# Side-chain swaps in a minibinder for a tail fiber assembly protein

The target is a tail fiber assembly protein from *Limnobaculum xujianqingii*, or possibly one domain of it. Its binding site combines exposed loops with short stretches of helix and strand.

Target sequence: MIKLKNLKPYTPEDPKFGSMVAYLQDDAGLDWYEAQKLFRPDTLKVATDNNGIIVAFEYDVSMLTPPDNFNVTEIPADEVPDDLENDGTWQIDTADKITKRILSGQEAIRVAEIEQKQRLNAVTALIDPLFDAVDLGIATADEKQRYDELRKYRVLLSRVDISKAPDIDWPEVP

Starting 64-residue minibinder: MRRRAVMLRFTFPDDDDDDLEYRLTGSRLTVRLRGEERSYELAIEAYYRYEGERYVSFRAFVDE

Predicted structure:
């Protein structure tokens, strides 16, 4: 079972794929592209940070692009959970097992902040043409009602306290 | 295996280097830097989440 630790940028003496490609070497000085030959074909190759948090995985290691200063290990296929996702909630533990994790408070707040921004942007895109119709005096009754509902929702959404993540009561989309 | 994913050394749009030029036609990226020109096929790998942030990952492919 192969583990590459701390794949960090370097400049190889003879860059196989040219000068525009980023090259990585592990703590032992093994080139990432050469190291790919060492992995078994039937394992999952998993990129993690130093705490084991999973950021990428591939059965075909030639498709894996680990971030700088991350680790790569291989896991037997029969030990891979059926529901594995690349969503930040999975880690490799100290026993080399793929396990579920709970996001930290800071992670949960950041996820909620991004979600709030996305919802605010989406509802604004719906409001803008309705505003034009209302402002020009050509809105139908249904358009005016929808406009009022969406503006009320947007106000409630802007008031959501993301510091309460992950326990957030998102306003219902009208 | 005829194609391999690689990472490129630079991020787009990076305009602090006047000699860097690029063109994307469909999924084909052509990069020119200081007289060297290379082309790569791109595919969006996936979104992933790390430390609460959401990232978009791209693959660039070489034939070997």
């Amino acid at each position: 079972m192969i583990k590459l630790k701390n794949l960090k940028p370097y400049t190889p003496e003879d860059p196989k794929f040219g000068s525009m490609v980023a090259y990585l070497q592990d703590d032992a000085g093994l080139d990432w592209y050469e190291a790919q030959k060492l992995f078994r074909p039937d394992t999952l190759k998993v990129a993690t940070d130093n705490n084991g948090i999973i950021v990428a995985f591939e059965y075909d290691v030639s498709m894996l692009t680990p971030p700088d200063n991350f680790n790569v290990t291989e896991i037997p296929a029969d030990e891979v959970p059926d529901d594995l996702e690349n969503d930040g909630t999975w880690q490799i533990d100290t026993a080399d097992k793929i396990t579920k994790r709970i996001l930290s408070g800071q992670e949960a707040i950041r996820v909620a902040e991004i979600e709030q921004k996305q919802r605010l942007n989406a509802v604004t895109a719906l409001i803008d043409p309705l505003f034009d119709a209302v402002d020009l005096g050509i809105a139908t009754a249904d358009e005016k009602q929808r406009y009022d509902e969406l503006r009320k929702y947007r106000v409630l959404l802007s008031r959501v306290d993301i510091s309460k993540a992950p326990d957030i009561d998102w306003p219902e989309v009208p | 295996m005829r194609r391999r994913a690689v990472m490129l050394r630079f991020t787009f749009p990076d305009d602090d280097d006047d000699d860097l030029e690029y063109r994307l036609t469909g999924s084909r990226l052509t990069v020119r830097l200081r007289g060297e020109e290379r082309s790569y096929e791109l595919a969006i790998e996936a979104y992933y989440r790390y430390e609460g942030e959401r990232y978009v990952s791209f693959r660039a492919f070489v034939d070997e």

All structures and binding effects here are model predictions, and experiments might disagree. Each variant is compared with the parent sequence, the best design so far.

## Variant 1: Met1Tyr/Arg4Val

Binder Met1 has no steady contact, while Arg4 packs against target Phe17, Tyr33 and Ser62 and hydrogen-bonds to Gln36. The pair leaves predicted stability about the same, and the parent stays. Tyr1 finds no lasting partner and Val4 keeps only Phe17, though new contacts elsewhere may compensate.

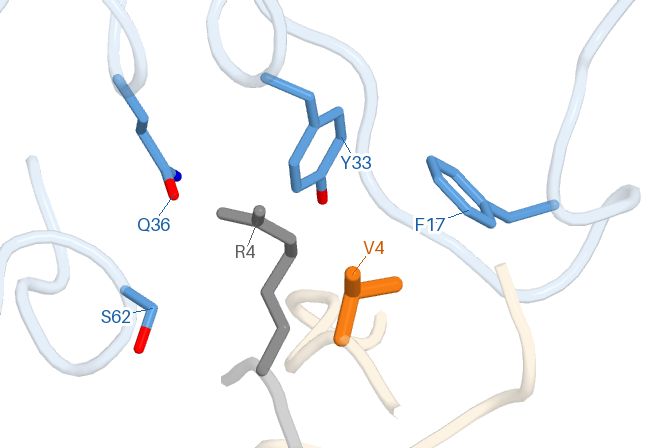
Arg4Val beside target Phe17, Tyr33, Gln36 and Ser62, with the old side chain gray, the new one orange and target residues blue. Throughout, dashed lines are the polar contacts of just the one model drawn; the discussion ignores those that don't recur across predictions.

## Variant 2: Arg4Gln

Binder Arg4, which bonds to target Gln36, is now swapped alone. Predicted stability is essentially unchanged, so arginine remains. Glutamine preserves the packing and that bond and adds one to the target's Ser62 backbone, suggesting that a positive charge is dispensable here.

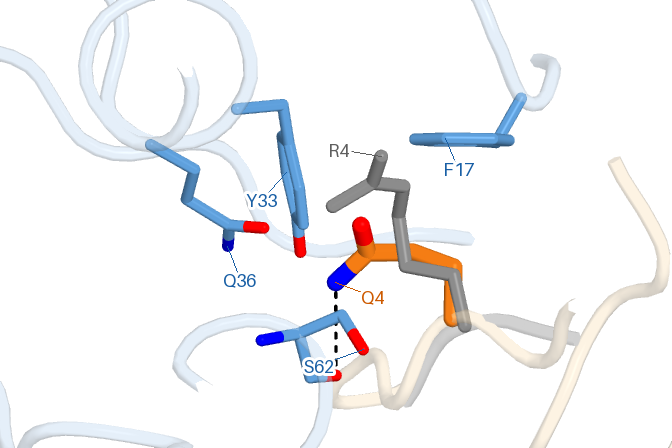
Arg4Gln with target Phe17, Tyr33, Gln36 and Ser62.

## Variant 3: Leu33Tyr

Binder Leu33, on the third strand, only grazes target Met20. The swap is predicted to stabilize the complex and enters the parent sequence. Tyrosine also just brushes Met20, so its direct contacts do not explain the gain. Elsewhere, binder Arg59 settles against target Met63.

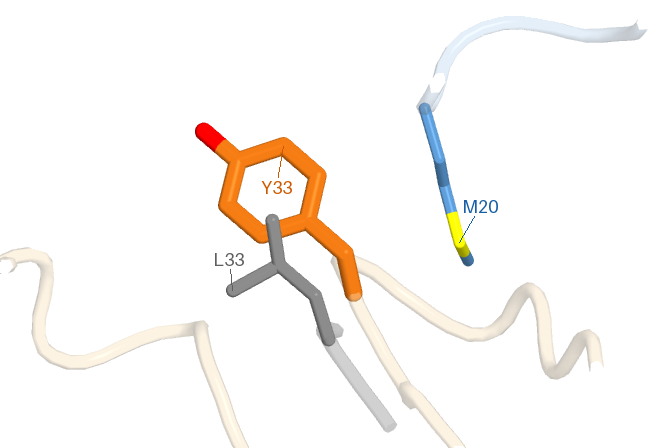
Leu33Tyr next to target Met20.

## Variant 4: Arg4Ile/Glu37Asp

Binder Arg4 touches target Phe17, Ser62 and Gln36, and Glu37 lightly meets Met20. Together the swaps are predicted to destabilize the complex, and both are dropped. Ile4 packs but cannot bond to Gln36, Asp37 has no steady contact, and binder Glu36 and Arg38 leave target Met20. Either swap could be responsible.

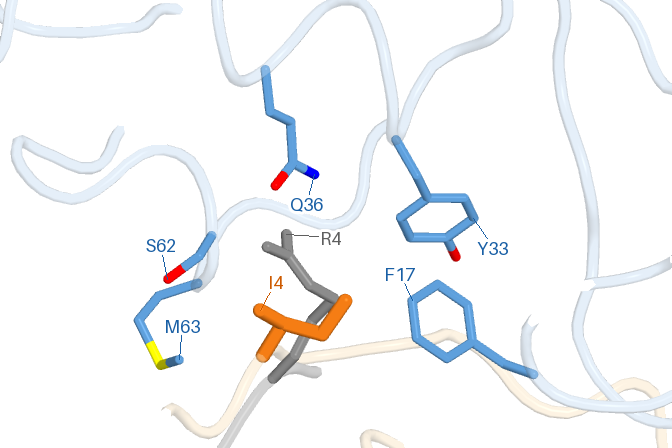
Arg4Ile among target Phe17, Tyr33, Gln36, Ser62 and Met63.

## Variant 5: Leu8Ile/Arg49Tyr

Binder Leu8 skims target Met20, Val21 and Ala22, while Arg49 rests on Asp87 and Val111. Destabilization is predicted, and the parent is retained. Ile8 slips from Ala22 and Tyr49 loses Val111. A flexible arginine may span its partners better than a ring, but the two effects cannot be separated.

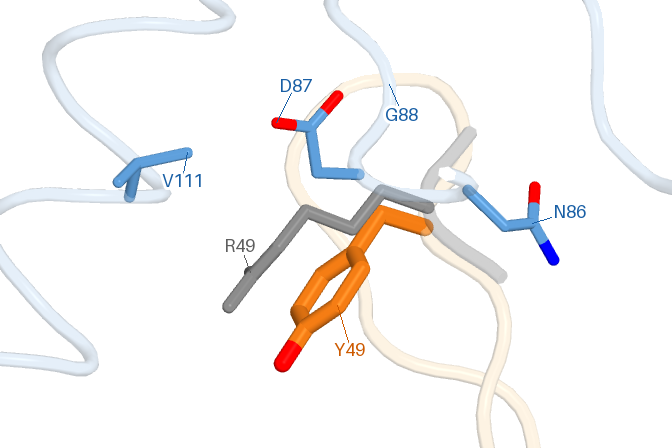
Arg49Tyr with target Asn86, Asp87, Gly88 and Val111.

## Variant 6: Arg4Leu

Binder Arg4 again starts against target Phe17 and Ser62, bonded to Gln36. Leucine is predicted to destabilize the complex and is set aside. It packs on target Phe17 and Tyr33 without the Gln36 bond, and binder Ala5 loses its backbone bond to target Ser62. These losses may matter, although the valine variant tolerates both.

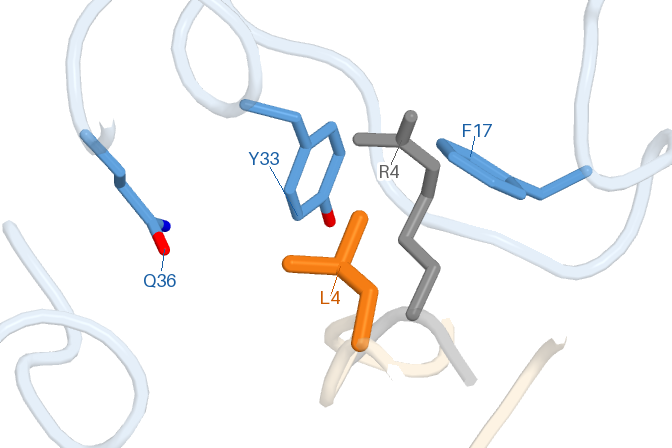
Arg4Leu near target Phe17, Tyr33 and Gln36, with the old binder laid onto the new pose.

## Variant 7: Tyr47Ala

Binder Tyr47 hydrogen-bonds through its backbone to target Asn86. The swap is predicted to destabilize the complex, so tyrosine stays. Ala47 hardly reaches Asn86. Since alanine has the same backbone, the ring probably helps position the strand for that bond.

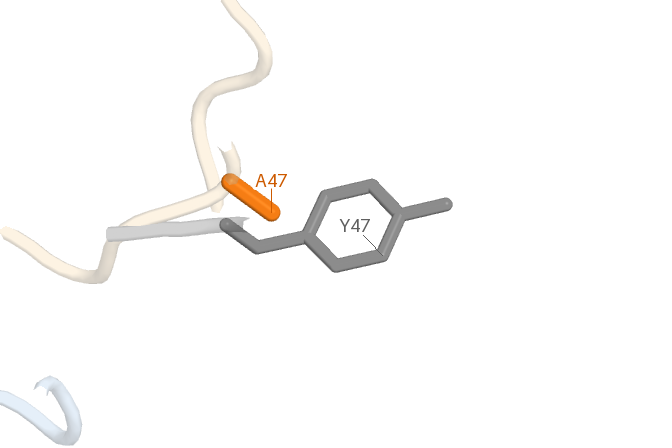
Tyr47Ala, with no target residue close enough to draw.

## Variant 8: Tyr48Asn/Phe61Met

Binder Tyr48 lies against target Val55, and Phe61 against Met63. This combination is predicted to destabilize the complex and is discarded. Met61 keeps its partner, but Asn48 has none and the binder shifts. Losing the ring at 48 is a plausible cause, though it is not tested alone here.

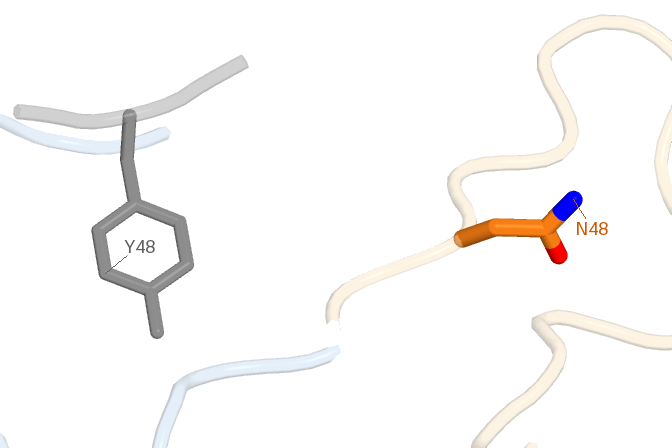
Tyr48Asn, with the old binder laid onto the new pose and no target residue close enough to draw.

## Variant 9: Glu36Tyr

Binder Glu36 hydrogen-bonds to target Ser19 and packs on Met20. With tyrosine, the complex is predicted to be less stable, so the parent stands. The ring holds neither contact, and binder Arg9 also loosens from this loop. A slender hydrogen-bond acceptor seems to fit better.

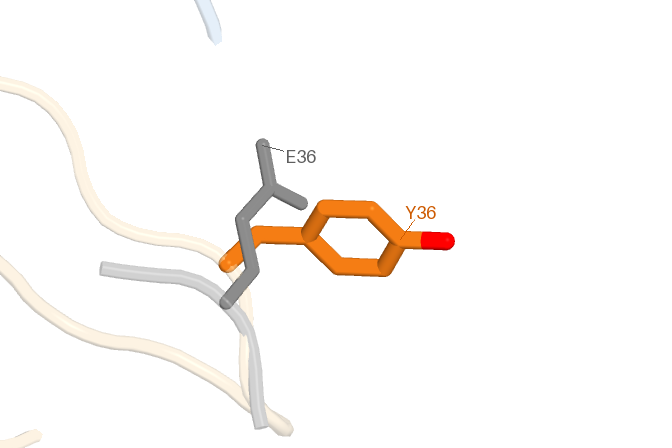
Glu36Tyr, with the old binder laid onto the new pose and no target residue close enough to draw.

## Variant 10: Tyr50Phe/Arg59Ser

Binder Tyr50 hydrogen-bonds to target Asp49 and packs on Ile53, Val55 and Phe70. Binder Arg59 forms a salt bridge with target Glu58 and bonds to the Met63 backbone. The double swap is predicted to destabilize the complex and is not kept. The pose moves, Phe50 has no steady contact, and Ser59 merely grazes target Thr65. Removing either the hydroxyl or the charged group could release an anchor.

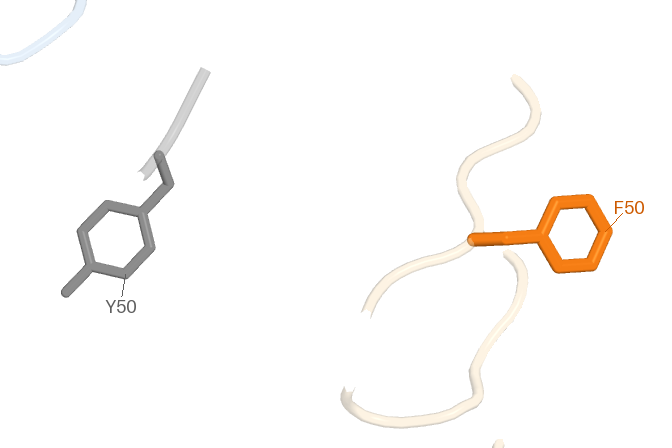
Tyr50Phe, with the old binder laid onto the new pose and no target residue close enough to draw.

## Variant 11: Met7Arg/Glu64Asp

Binder Met7 pairs its backbone with target Ala22 and packs on Leu24 and Thr65, while Glu64 has no steady partner. These swaps are predicted to stabilize the complex, and both join the parent. Arg7 keeps the pairing and Thr65, gives up Leu24, bonds to the target's Pro66 backbone and forms a salt bridge with Asp68. Asp64 just touches target Phe17. The new charge pair is an attractive explanation, but neither swap is isolated.

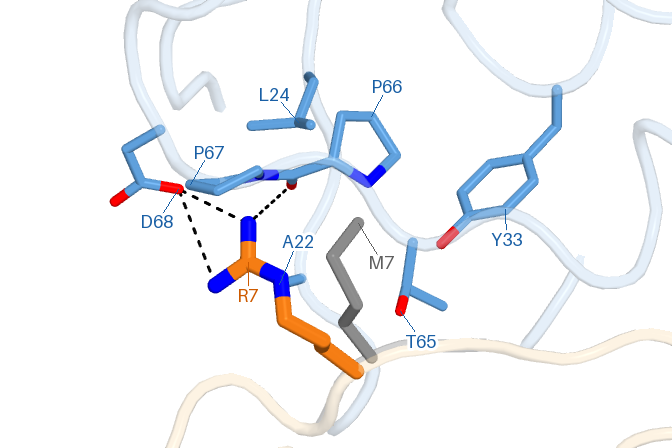
Met7Arg with target Ala22, Leu24, Thr65, Pro66 and Asp68.

## Variant 12: Arg9Tyr/Tyr48Trp

Binder Arg9 bonds to the backbones of target Ser19 and Met20 and packs on Met20 and Ala22, while Tyr48 covers Val55. The prediction is a destabilized complex, leaving the parent unchanged. Tyr9 retains only the Met20 backbone bond, and Trp48 turns to target Asp87 and Gly88. Binder Tyr50 and Glu53 lose their polar links to target Asp49 and Arg110, so the larger ring may disturb its neighbors, though Tyr9 could also be costly.

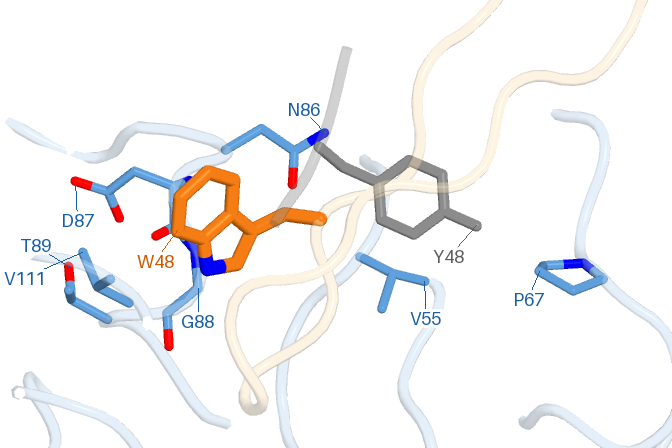
Tyr48Trp with target Val55, Pro67, Asp87 and Gly88.

## Variant 13: Ala5Val/Glu21Thr

Binder Ala5 pairs its backbone with target Ser62 and packs on Met63, whereas Glu21 makes no steady contact. The pair is predicted to stabilize the complex and becomes the new parent. Val5 keeps both contacts and Thr21 stays off the interface. Elsewhere, binder Tyr33 now packs on target Met20, and binder Tyr40 bonds to the target's Phe17 backbone. Valine and threonine both favor strands, so either may firm up the sheet.

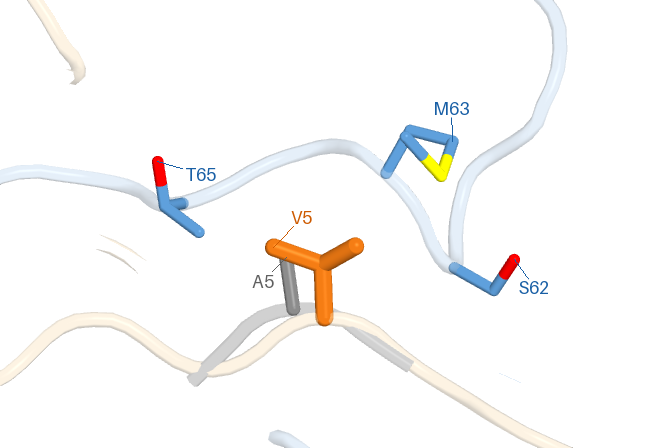
Ala5Val beside target Ser62, Met63 and Thr65.

## Variant 14: Tyr48His

In this parent, binder Tyr48 packs on target Val55 and Pro67. Histidine is predicted to destabilize the complex and is not adopted. It makes no steady contact, the pose shifts, and binder Tyr33 and Tyr40 lose contacts with the target's Met20 loop. The smaller, more polar ring apparently cannot hold tyrosine's place.

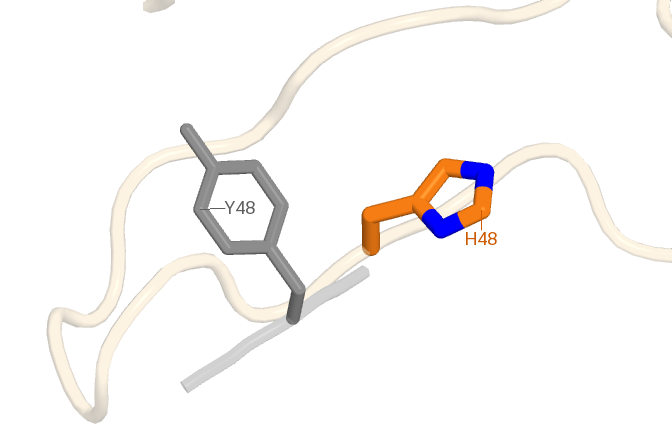
Tyr48His, with the old binder laid onto the new pose and no target residue close enough to draw.

## Variant 15: Tyr48Phe

This swap removes only the hydroxyl from binder Tyr48, the residue on target Val55 and Pro67. It is predicted to destabilize the complex, and tyrosine is retained. The binder shifts, and Phe48 instead bonds through its backbone to target Gln118. An aromatic ring alone seems insufficient, although the parent's contacts do not reveal what the hydroxyl contributes.

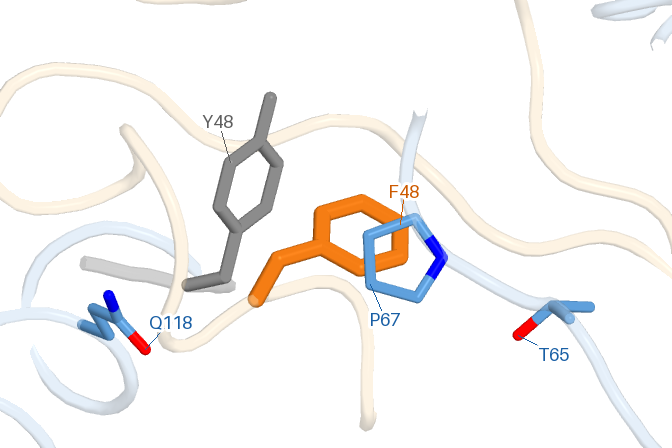
Tyr48Phe near target Thr65, Pro67 and Gln118, with the old binder laid onto the new pose.

## Variant 16: Val6Ile/Ala46Asn

Binder Val6 sits among target Phe17, Val21 and Tyr33, and Ala46 brushes Thr65. Predicted stability falls, so neither swap is carried forward. Ile6 keeps the same partners and Asn46 has none, while binder Tyr33 and Tyr40 lose contacts with the Met20 loop. Extra bulk at either position may nudge the sheet away.

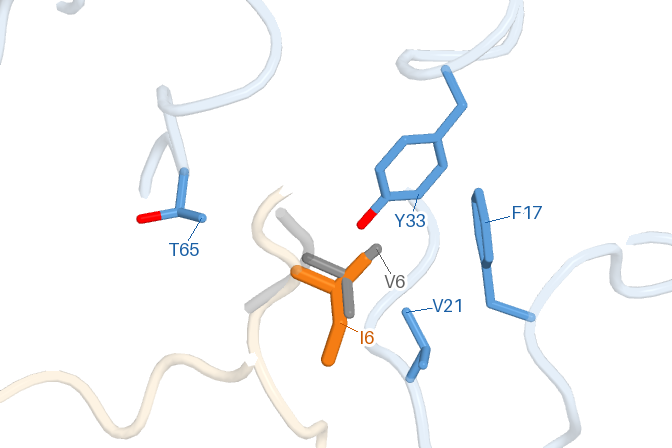
Val6Ile with target Phe17, Val21, Tyr33 and Thr65.

## Variant 17: Asp64Asn

Binder Asp64, the last residue, forms a salt bridge with target Lys16 in the current parent. The swap is predicted to destabilize the complex greatly and is rejected. Asn64 offers Lys16 only a backbone hydrogen bond, and binder Tyr33 leaves target Met20. Because the two side chains are similar in size, the lost charge is the likely cause.

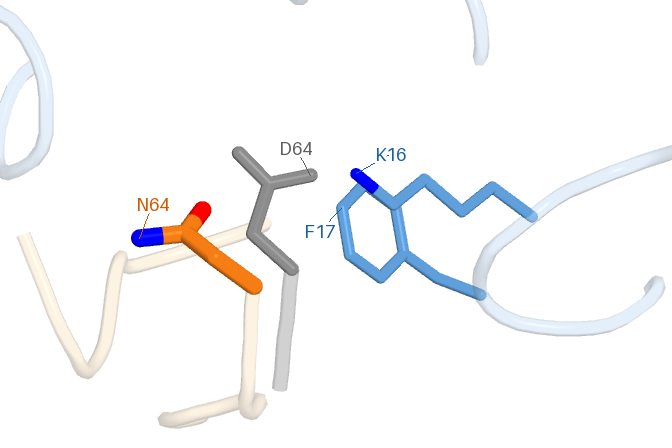
Asp64Asn beside target Lys16 and Phe17.

## The final design

The best design is variant 13, carrying Ala5Val/Met7Arg/Glu21Thr/Leu33Tyr/Glu64Asp. Its interface is modelled with confidence, and its complex is predicted to be far more stable than the starting one.

Final sequence: MRRRVVRLRFTFPDDDDDDLTYRLTGSRLTVRYRGEERSYELAIEAYYRYEGERYVSFRAFVDD

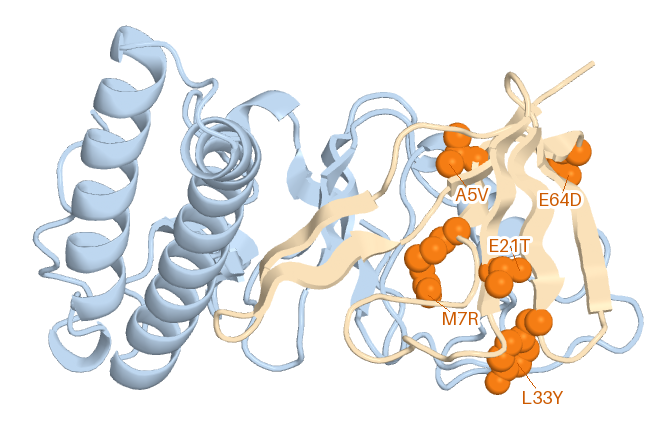
The whole final complex, with the target pale blue, the binder pale orange and side chains that differ from the start as orange spheres.

## What this target wants from a binder

The predictions favor a binder whose first strand and following loop make backbone bonds to target Ser62, Ala22 and Met20. Compact hydrophobic side chains suit binder positions 5 and 6, facing target Met63 and Phe17, while position 4 accepts a long polar arginine or glutamine that reaches target Gln36. Binder Arg9, Phe10, Tyr33, Glu36 and Tyr40 help enclose target Met20.

Binder Tyr48 and Tyr50 cover the patch around target Val55, flanked by Tyr47 and Arg49. Complementary charges complete the interface: binder Arg7 meets target Asp68, binder Glu53 meets target Arg110, and binder Asp64 meets target Lys16.

The predictions argue most strongly against neutralizing binder Asp64. They also disfavor replacing Tyr48, even with phenylalanine, trimming Tyr47 to alanine, and placing tyrosine at 36 or leucine at 4. Evidence for keeping binder positions 6, 9, 49, 50 and 59 is weaker, since each changes only alongside another swap.